A tryptophan sits among leucines, isoleucines and charged residues on a helical face of L-2-amino-thiazoline-4-carboxylic acid hydrolase from Eubacteriales, the target of an 87-residue minibinder. Every structure and outcome here is computed, not measured.

Target, possibly a single domain: MSEKKYTEEELTTAIRGAIGDRATWFYLLLKAVKEEGIDPDKIAKKAITAYGKIKSKNFKDVNGANDFATQLVGGVTKCAFGAEIAAVGDKKSELKFSHCALVEAWKQLGCSKDEIVELCRMANYGDFGIASSFDGIELDFPKMLSKGDECCHVIITKK

Starting binder: MTLLELYNTEFGKQIIYPSGKLGLLGSFSGNYNPEEGVKDFFKVVRKIVKEYGLSKEEAVDLVFKFLIIIDIAKDEPLEEAVKKYDQ

Predicted structure:
């Protein structure tokens, strides 16, 4: 405890930087894939859905929407995305993210609004991949920072 | 060709460690140029097409999956991560 200490702000900045570097790779690789005549959505869907399914193995005892919601925003995700649990319930829960380091990186790269919307849609295969690992969990995104909304709003339901 | 099959070739291991575990994904420390990473990606794709007879799309799919595995496995044995992803 007398060693190096980092503030939450310092950790948030570092984590957002790492996410931004990943976002830069994502854009540049998929753009180059498209230039090679290969459908970038097909490539991203397979790989990022699988990534989500792998990440789902860190979730424990998901019985309701609340269990999914609290674990989706756990750990560093909360500070990195400015995550808030807006509503909690076993059949329905809601999250709001005030920041997306992916979107910010794509803006800094000079991507168009349409490019950012499409990149975010493909990156979102990860969250759907996580959800697909749990029976009855469904996700809906009525608001997206990529589309210019004030937050990413996630609605999680459990049938 | 599966991801585990590629991992177990001399070529697959060189893809992962040309200069370290994060060679294709680059370093989050800012020392890795993403544009160079794209060039390295397609260099690997072309070698896989030539040496293993995969289509370009199959090779892109495989190498892109390797990038995902490297990102997952930053602090764990890469072979174990590859096994998880191959399922």
């Amino acid at each position: 405890m007398s060693e190096k200490k980092y503030t939450e702000e310092e950790l948030t900045t570092a984590i957002r930087g790492a996410i931004g570097d990943r976002a830069t790779w994502f854009y540049l690789l998929l753009k180059a894939v498209k230039e090679e005549g290969i459908d970038p959505d097909k490539i991203a869907k397979k790989a990022i859905t699988a990534y989500g399914k792998i990440k789902s193995k860190n979730f424990k005892d998901v019985n309701g929407a609340n269990d999914f919601a609290t674990q989706l925003v756990g750990g560093v995700t909360k500070c990195a995305f400015g995550a808030e649990i807006a509503a909690v319930g076993d059949k329905k829960s809601e999250l709001k993210f005030s920041h997306c380091a992916l979107v910010e990186a794509w803006k800094q790269l000079g991507c168009s609004k349409d490019e950012i919307v499409e990149l975010c849609r493909m990156a979102n295969y990860g969250d759907f991949g996580i959800a697909s690992s749990f029976d009855g969990i469904e996700l809906d995104f009525p608001k997206m920072l990529s589309k210019g909304d004030e937050c990413c709003h996630v609605i999680i339901t459990k049938k | 060709m599966t991801l585990l099959e590629l991992y177990n070739t001399e070529f697959g291991k060189q893809i992962i460690y040309p200069s370290g575990k994060l060679g294709l994904l680059g370093s989050f420390s800012g020392n890795y140029n993403p544009e160079e990473g794209v060039k390295d990606f397609f260099k690997v794709v072309r070698k896989i097409v030539k040496e293993y007879g995969l289509s370009k799309e199959e090779a892109v799919d495989l190498v892109f999956k390797f990038l995902i595995i490297i990102d997952i496995a930053k602090d764990e044995p890469l072979e174990e991560a590859v096994k998880k992803y191959d399922q």

The starting binder is modelled with a loop against the target's Trp25 and its third and fourth helices along the site. All changes are to the binder, and each variant is compared with the running best, initially this design.

Should Gly26 to Ile, Phe28 to Arg and Lys84 to Val be considered a gain-of-binding variant?

Prediction: No, binding is about neutral. In the loop, position 28 gives up packing on the target's Trp25 and only grazes its Asp21, while Ile26 brushes Trp25. Val84, in the fifth helix, settles against target Ile54. Small gains and losses may cancel, and the starting design stays.

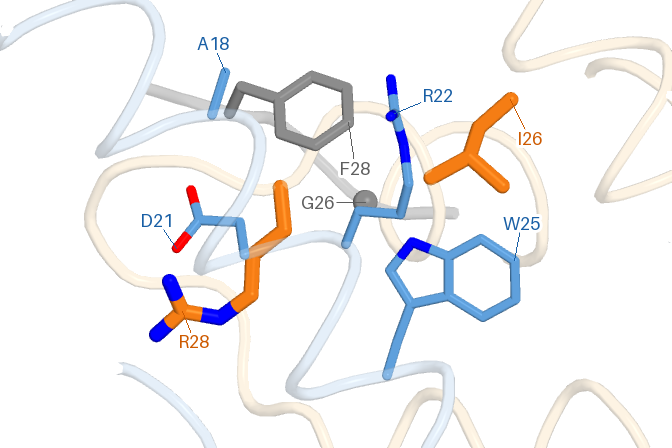
Phe28 to Arg and Gly26 to Ile near target Asp21 and Trp25, with old side chains gray, new ones orange and target residues blue. These views use one predicted model apiece and draw its polar contacts as dashes; the description keeps to bonds found in a majority of the models.

Are Tyr32 to Trp, Val38 to Ser and Leu67 to Ile likely to hurt the interaction?

Prediction: Yes, severely. No reliable bound arrangement emerges. The original Val38, in the third helix, rests on the target's Leu28 and Leu29, where a small polar serine plausibly fits poorly. The other two positions made only glancing contacts, but their changes cannot be cleared.

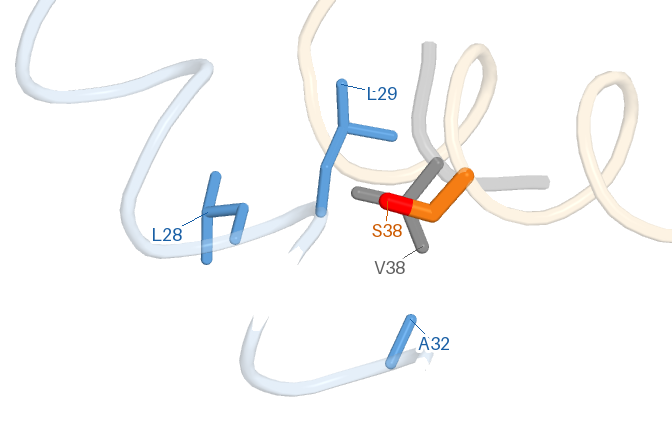
Val38 to Ser beside target Leu28, Leu29 and Ala32.

Do Leu25 to Ala, Phe64 to Ile and Lys84 to Asp favour binding or disfavour it?

Prediction: They disfavour it. Phe64, in the fourth helix, reaches the target's Phe26, Leu29, Leu30, Ile43 and Ala47; the shorter isoleucine keeps only Ile43. Ala25 loses hold of target Trp25, and the binder's Asp61 loses its salt bridge to target Lys46. A new bridge from Asp84 to target Lys57 apparently cannot compensate.

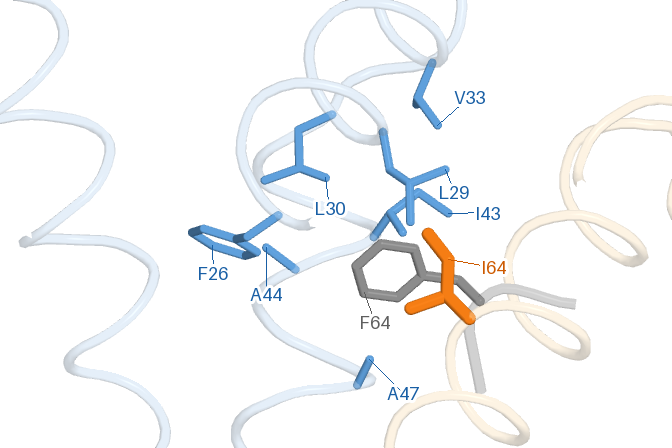
Phe64 to Ile among target Phe26, Leu29, Leu30, Ile43 and Ala47.

Do Phe11 to Tyr, Phe28 to Ile and Tyr32 to Leu make a better or a worse binder?

Prediction: Neither; it stays comparable. Ile28 still packs against the target's Trp25 and adds a backbone hydrogen bond, suggesting that an aromatic ring is dispensable here. Leu32 loses a faint touch on Trp25, and position 11 makes no lasting contact either way. The running best is unchanged.

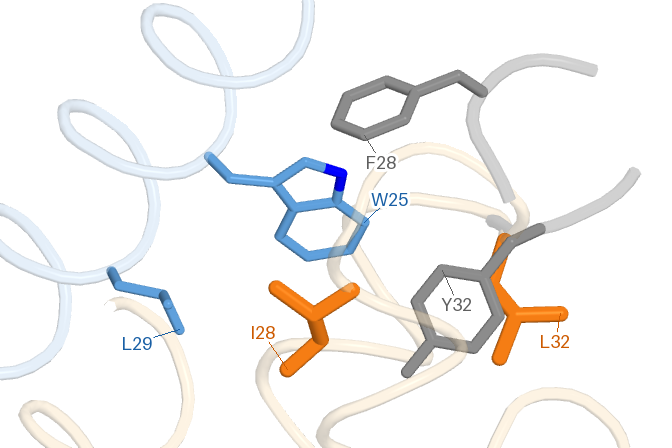
Phe28 to Ile and Tyr32 to Leu near target Trp25 and Leu29, with the old binder laid onto the new pose.

How do Phe28 to Lys, Tyr32 to Leu and Ile68 to Gln affect binding?

Prediction: They strongly disfavour it. The binder can no longer be placed with confidence. Leu32 has just been tolerated, as has a positive charge at 28, so suspicion falls on Gln68. It puts a polar amide where the fourth helix had a nonpolar contact with the target's Tyr51.

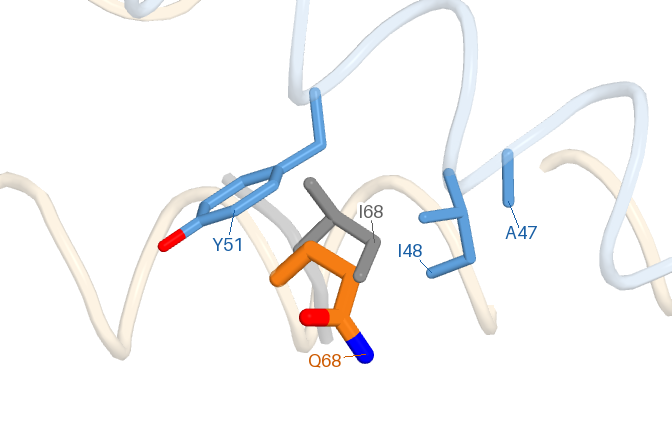
Ile68 to Gln beside target Ala47, Ile48 and Tyr51.

Would dropping the variant with Gly26 to Trp, Val60 to Trp and Tyr85 to Asn mean missing a better binder?

Prediction: No, binding declines sharply. The complex is too uncertain to read. Val60 nestles among the target's Val33, Ile38 and Ile43, where tryptophan may be too bulky. Asparagine could also forfeit Tyr85's packing on target Ala50 and Ile54, and Trp26 may strain the loop.

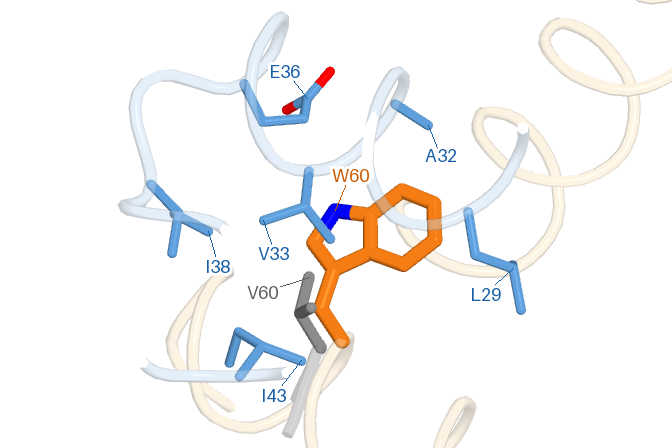
Val60 to Trp among target Val33, Ile38 and Ile43.

Do Tyr32 to Trp, Phe41 to Tyr and Leu67 to Tyr amount to a gain of binding?

Prediction: No, a large loss. Tyr41, in the third helix, still meets the target's Leu29, Tyr67 skims its Arg22 and Trp25, and Trp32 finds no stable partner. The binder's Tyr85 slips off target Ala50. These modest shifts do not explain so large a drop.

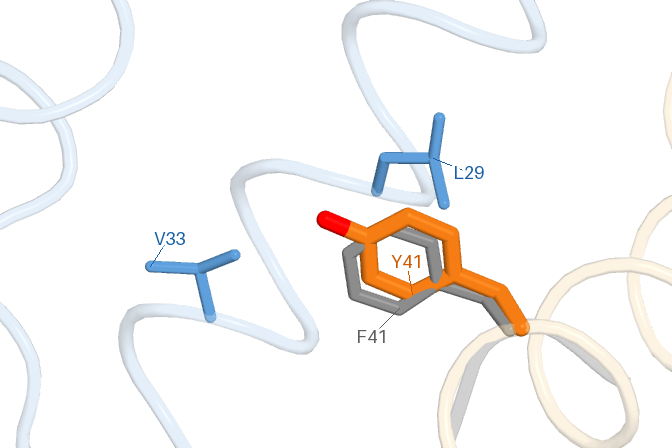
Phe41 to Tyr beside target Leu29 and Val33.

Is the interaction likely to suffer from Leu25 to Ser, Phe28 to Lys and Ile68 to Gln?

Prediction: Yes, badly. No dependable binding mode is found. Polar side chains replace both loop residues that covered the target's Trp25, as well as the isoleucine on its Tyr51. Lost nonpolar packing is a likely cause, though Gln68 again comes with Lys28 and cannot be judged alone.

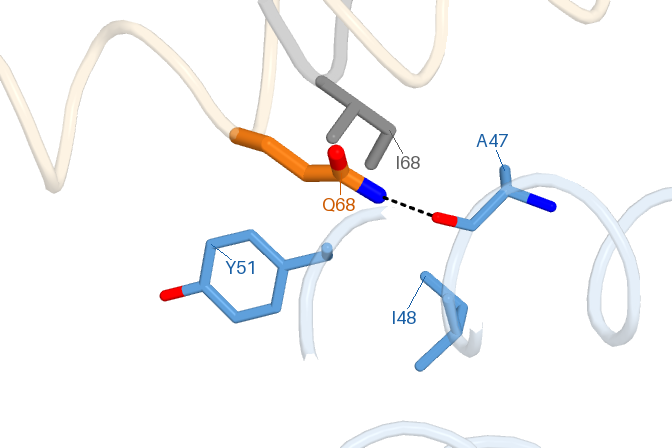
Ile68 to Gln near target Ala47 and Tyr51.

Is binding favoured or disfavoured by Leu25 to Val, Lys56 to His and Phe64 to Tyr?

Prediction: Heavily disfavoured. The binder's position becomes uncertain. Tyr64 would push a hydroxyl into the greasy pocket around the target's Leu29, Leu30 and Ile43. In the same helix, mostly neutral histidine is a poor substitute for Lys56 in its salt bridge with target Glu36. Val25 also shortens a side chain lying on target Trp25.

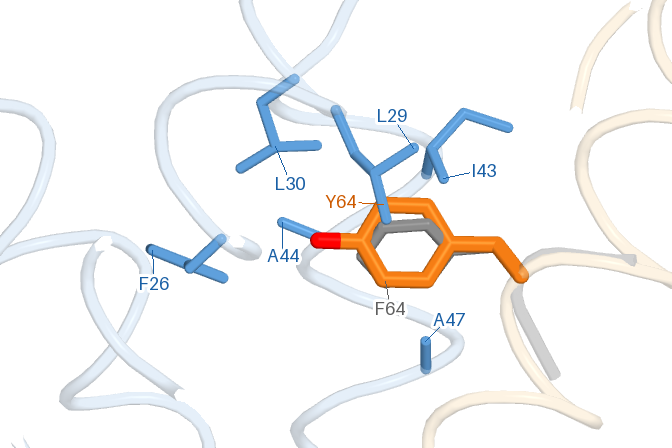
Phe64 to Tyr among target Phe26, Leu29, Leu30 and Ile43.

Is the binder better or worse with Leu25 to Phe, Pro34 to Asp and Phe64 to Val?

Prediction: Much worse. No convincing complex forms. Valine probably underfills the pocket that isoleucine already struggled to span. Asp34 meanwhile puts a charge where the third helix's proline lay against the target's Thr24 and Leu28, so the cause may be shared.

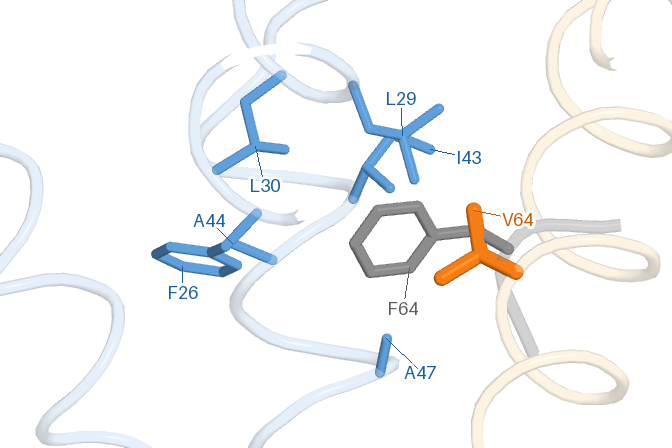
Phe64 to Val facing target Leu29, Leu30, Ile43 and Ala47.

What do Glu35 to Ala, Glu57 to Lys and Asp71 to Ala do for binding?

Prediction: They greatly disfavour it. The docking is unreliable. Glu35 had no regular partner, but in the fourth helix Glu57 paired with the target's Lys42 and Asp71 with its Arg22. Reversing one charge and removing the other probably costs both bridges and adds repulsion.

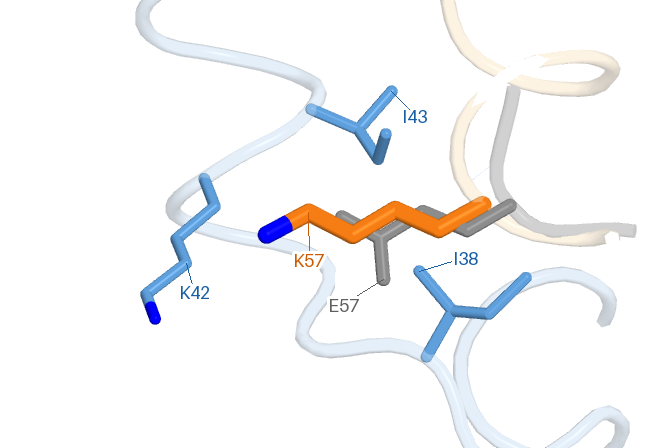
Glu57 to Lys beside target Ile38, Lys42 and Ile43.

Would leaving out the variant with Phe41 to Leu, Ile68 to Val and Ile72 to Ala mean missing a better binder?

Prediction: Yes, it binds far better. Val68 keeps the target's Tyr51 and adds its Ala47, Ala72 still packs on Tyr51 and Ile54, and Leu41 eases away from Leu29. The binder's Arg46 gains a salt bridge to target Glu36, although Phe64 leaves target Phe26 and Leu30. Smaller nonpolar side chains may let the helices seat more comfortably, but no single change can be credited. All three carry forward as the running best.

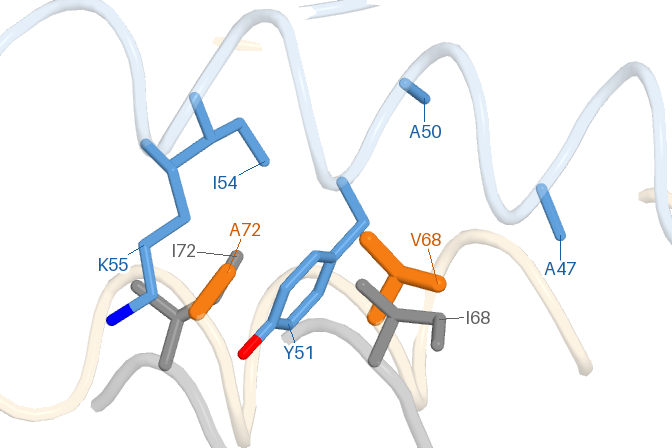
Ile68 to Val and Ile72 to Ala against target Ala47, Tyr51 and Ile54.

Should Leu24 to Arg, Glu35 to Val and Phe42 to Leu count as a gain-of-binding variant?

Prediction: No, it loses binding. In the running best, loop residue Leu24 lies on the target's Trp25 and Glu35 on its Leu28; arginine abandons the first contact and valine scarcely keeps the second. In the third helix, Phe42 spans target Ala32, Val33 and Glu36, whereas leucine reaches only Ala32. Thinner packing is the likely cause.

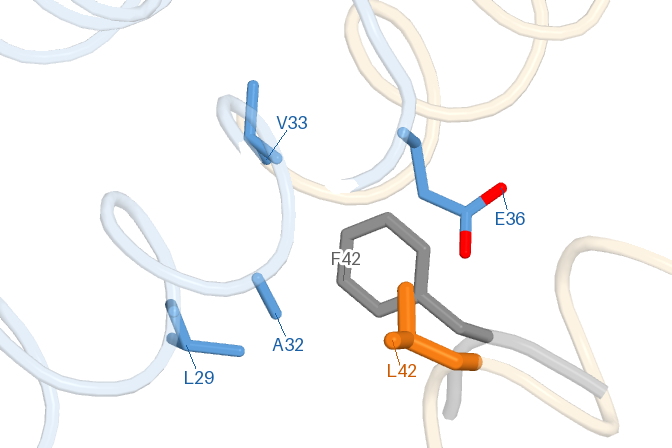
Phe42 to Leu beside target Ala32, Val33 and Glu36.

Are Leu25 to Phe, Arg46 to Ile and Tyr85 to His likely to harm the interaction?

Prediction: Yes, they likely hurt it. Phe25 packs more fully on the target's Trp25, and His85 keeps its Ile54. However, Ile46 cannot form arginine's salt bridge to target Glu36, and the binder's Lys56 loses a hydrogen bond to that glutamate's backbone. These polar losses may outweigh the added packing.

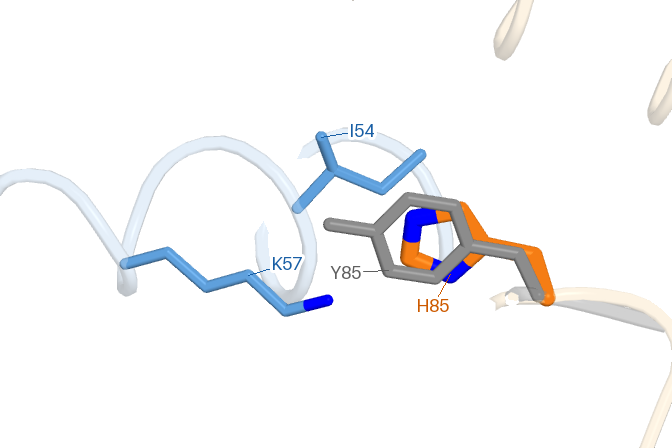
Tyr85 to His near target Ile54 and Lys57.

Do Leu22 to Phe, Phe28 to Lys and Phe64 to Met favour binding or disfavour it?

Prediction: They favour it. Position 22, in the second helix, goes from no lasting contact to covering the target's Trp25 and Leu29. Phe28 has no steady partner in the running best, whereas Lys28 bridges to target Asp21, so this lysine is not harmful in every setting. Met64 keeps target Leu29 and Ile43 and trades Val33 for Ala47; its flexible chain may offer reach that isoleucine and valine lack. The three changes share the credit and carry forward.

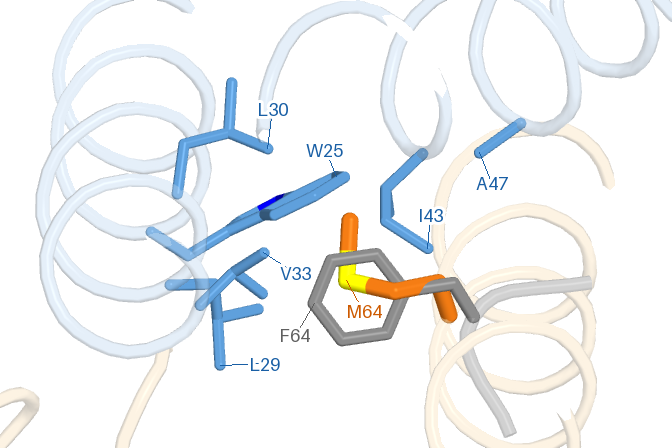
Phe64 to Met among target Leu29, Val33, Ile43 and Ala47.

This last variant is the best overall, predicted to bind far better than the start and with a confidently modelled interface. It also retains Leu41, Val68 and Ala72.

Final binder: MTLLELYNTEFGKQIIYPSGKFGLLGSKSGNYNPEEGVKDLFKVVRKIVKEYGLSKEEAVDLVMKFLVIIDAAKDEPLEEAVKKYDQ

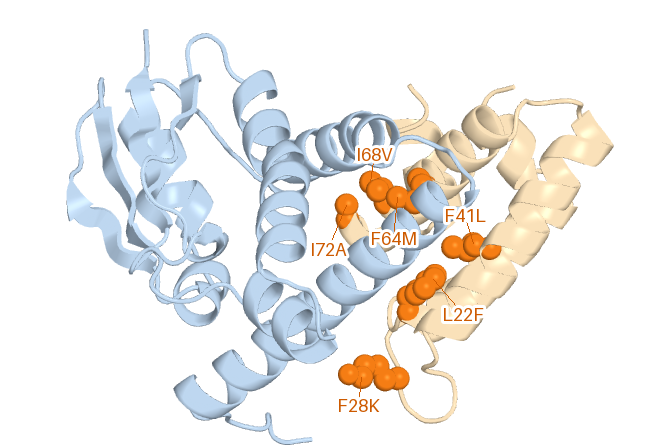
The final complex, with the target pale blue, the binder pale orange and side chains that differ from the start as orange spheres.

Because the changes come in groups, lessons about single positions are inferences. The predictions favour nonpolar cover for the target's Trp25, Leu28 and Leu29, supplied by the binder's Phe22, Leu24, Pro34, Val38, Leu41 and Leu67. They favour a broad ring at binder position 42, a compact valine at 60 and a long nonpolar residue such as methionine at 64. Small nonpolar residues at 68 and 72 suit the surface around target Tyr51, with binder Tyr85 on target Ile54.

Around this core, the predictions favour opposite charges: binder Lys28 with target Asp21, Lys56 with Glu36, Glu57 with Lys42, Asp61 with Lys46 and Asp71 with Arg22. They argue against breaking those pairs, against polar residues at binder positions 38, 64 and 68, against short branched ones at 64, and against tryptophan at 32 or 60.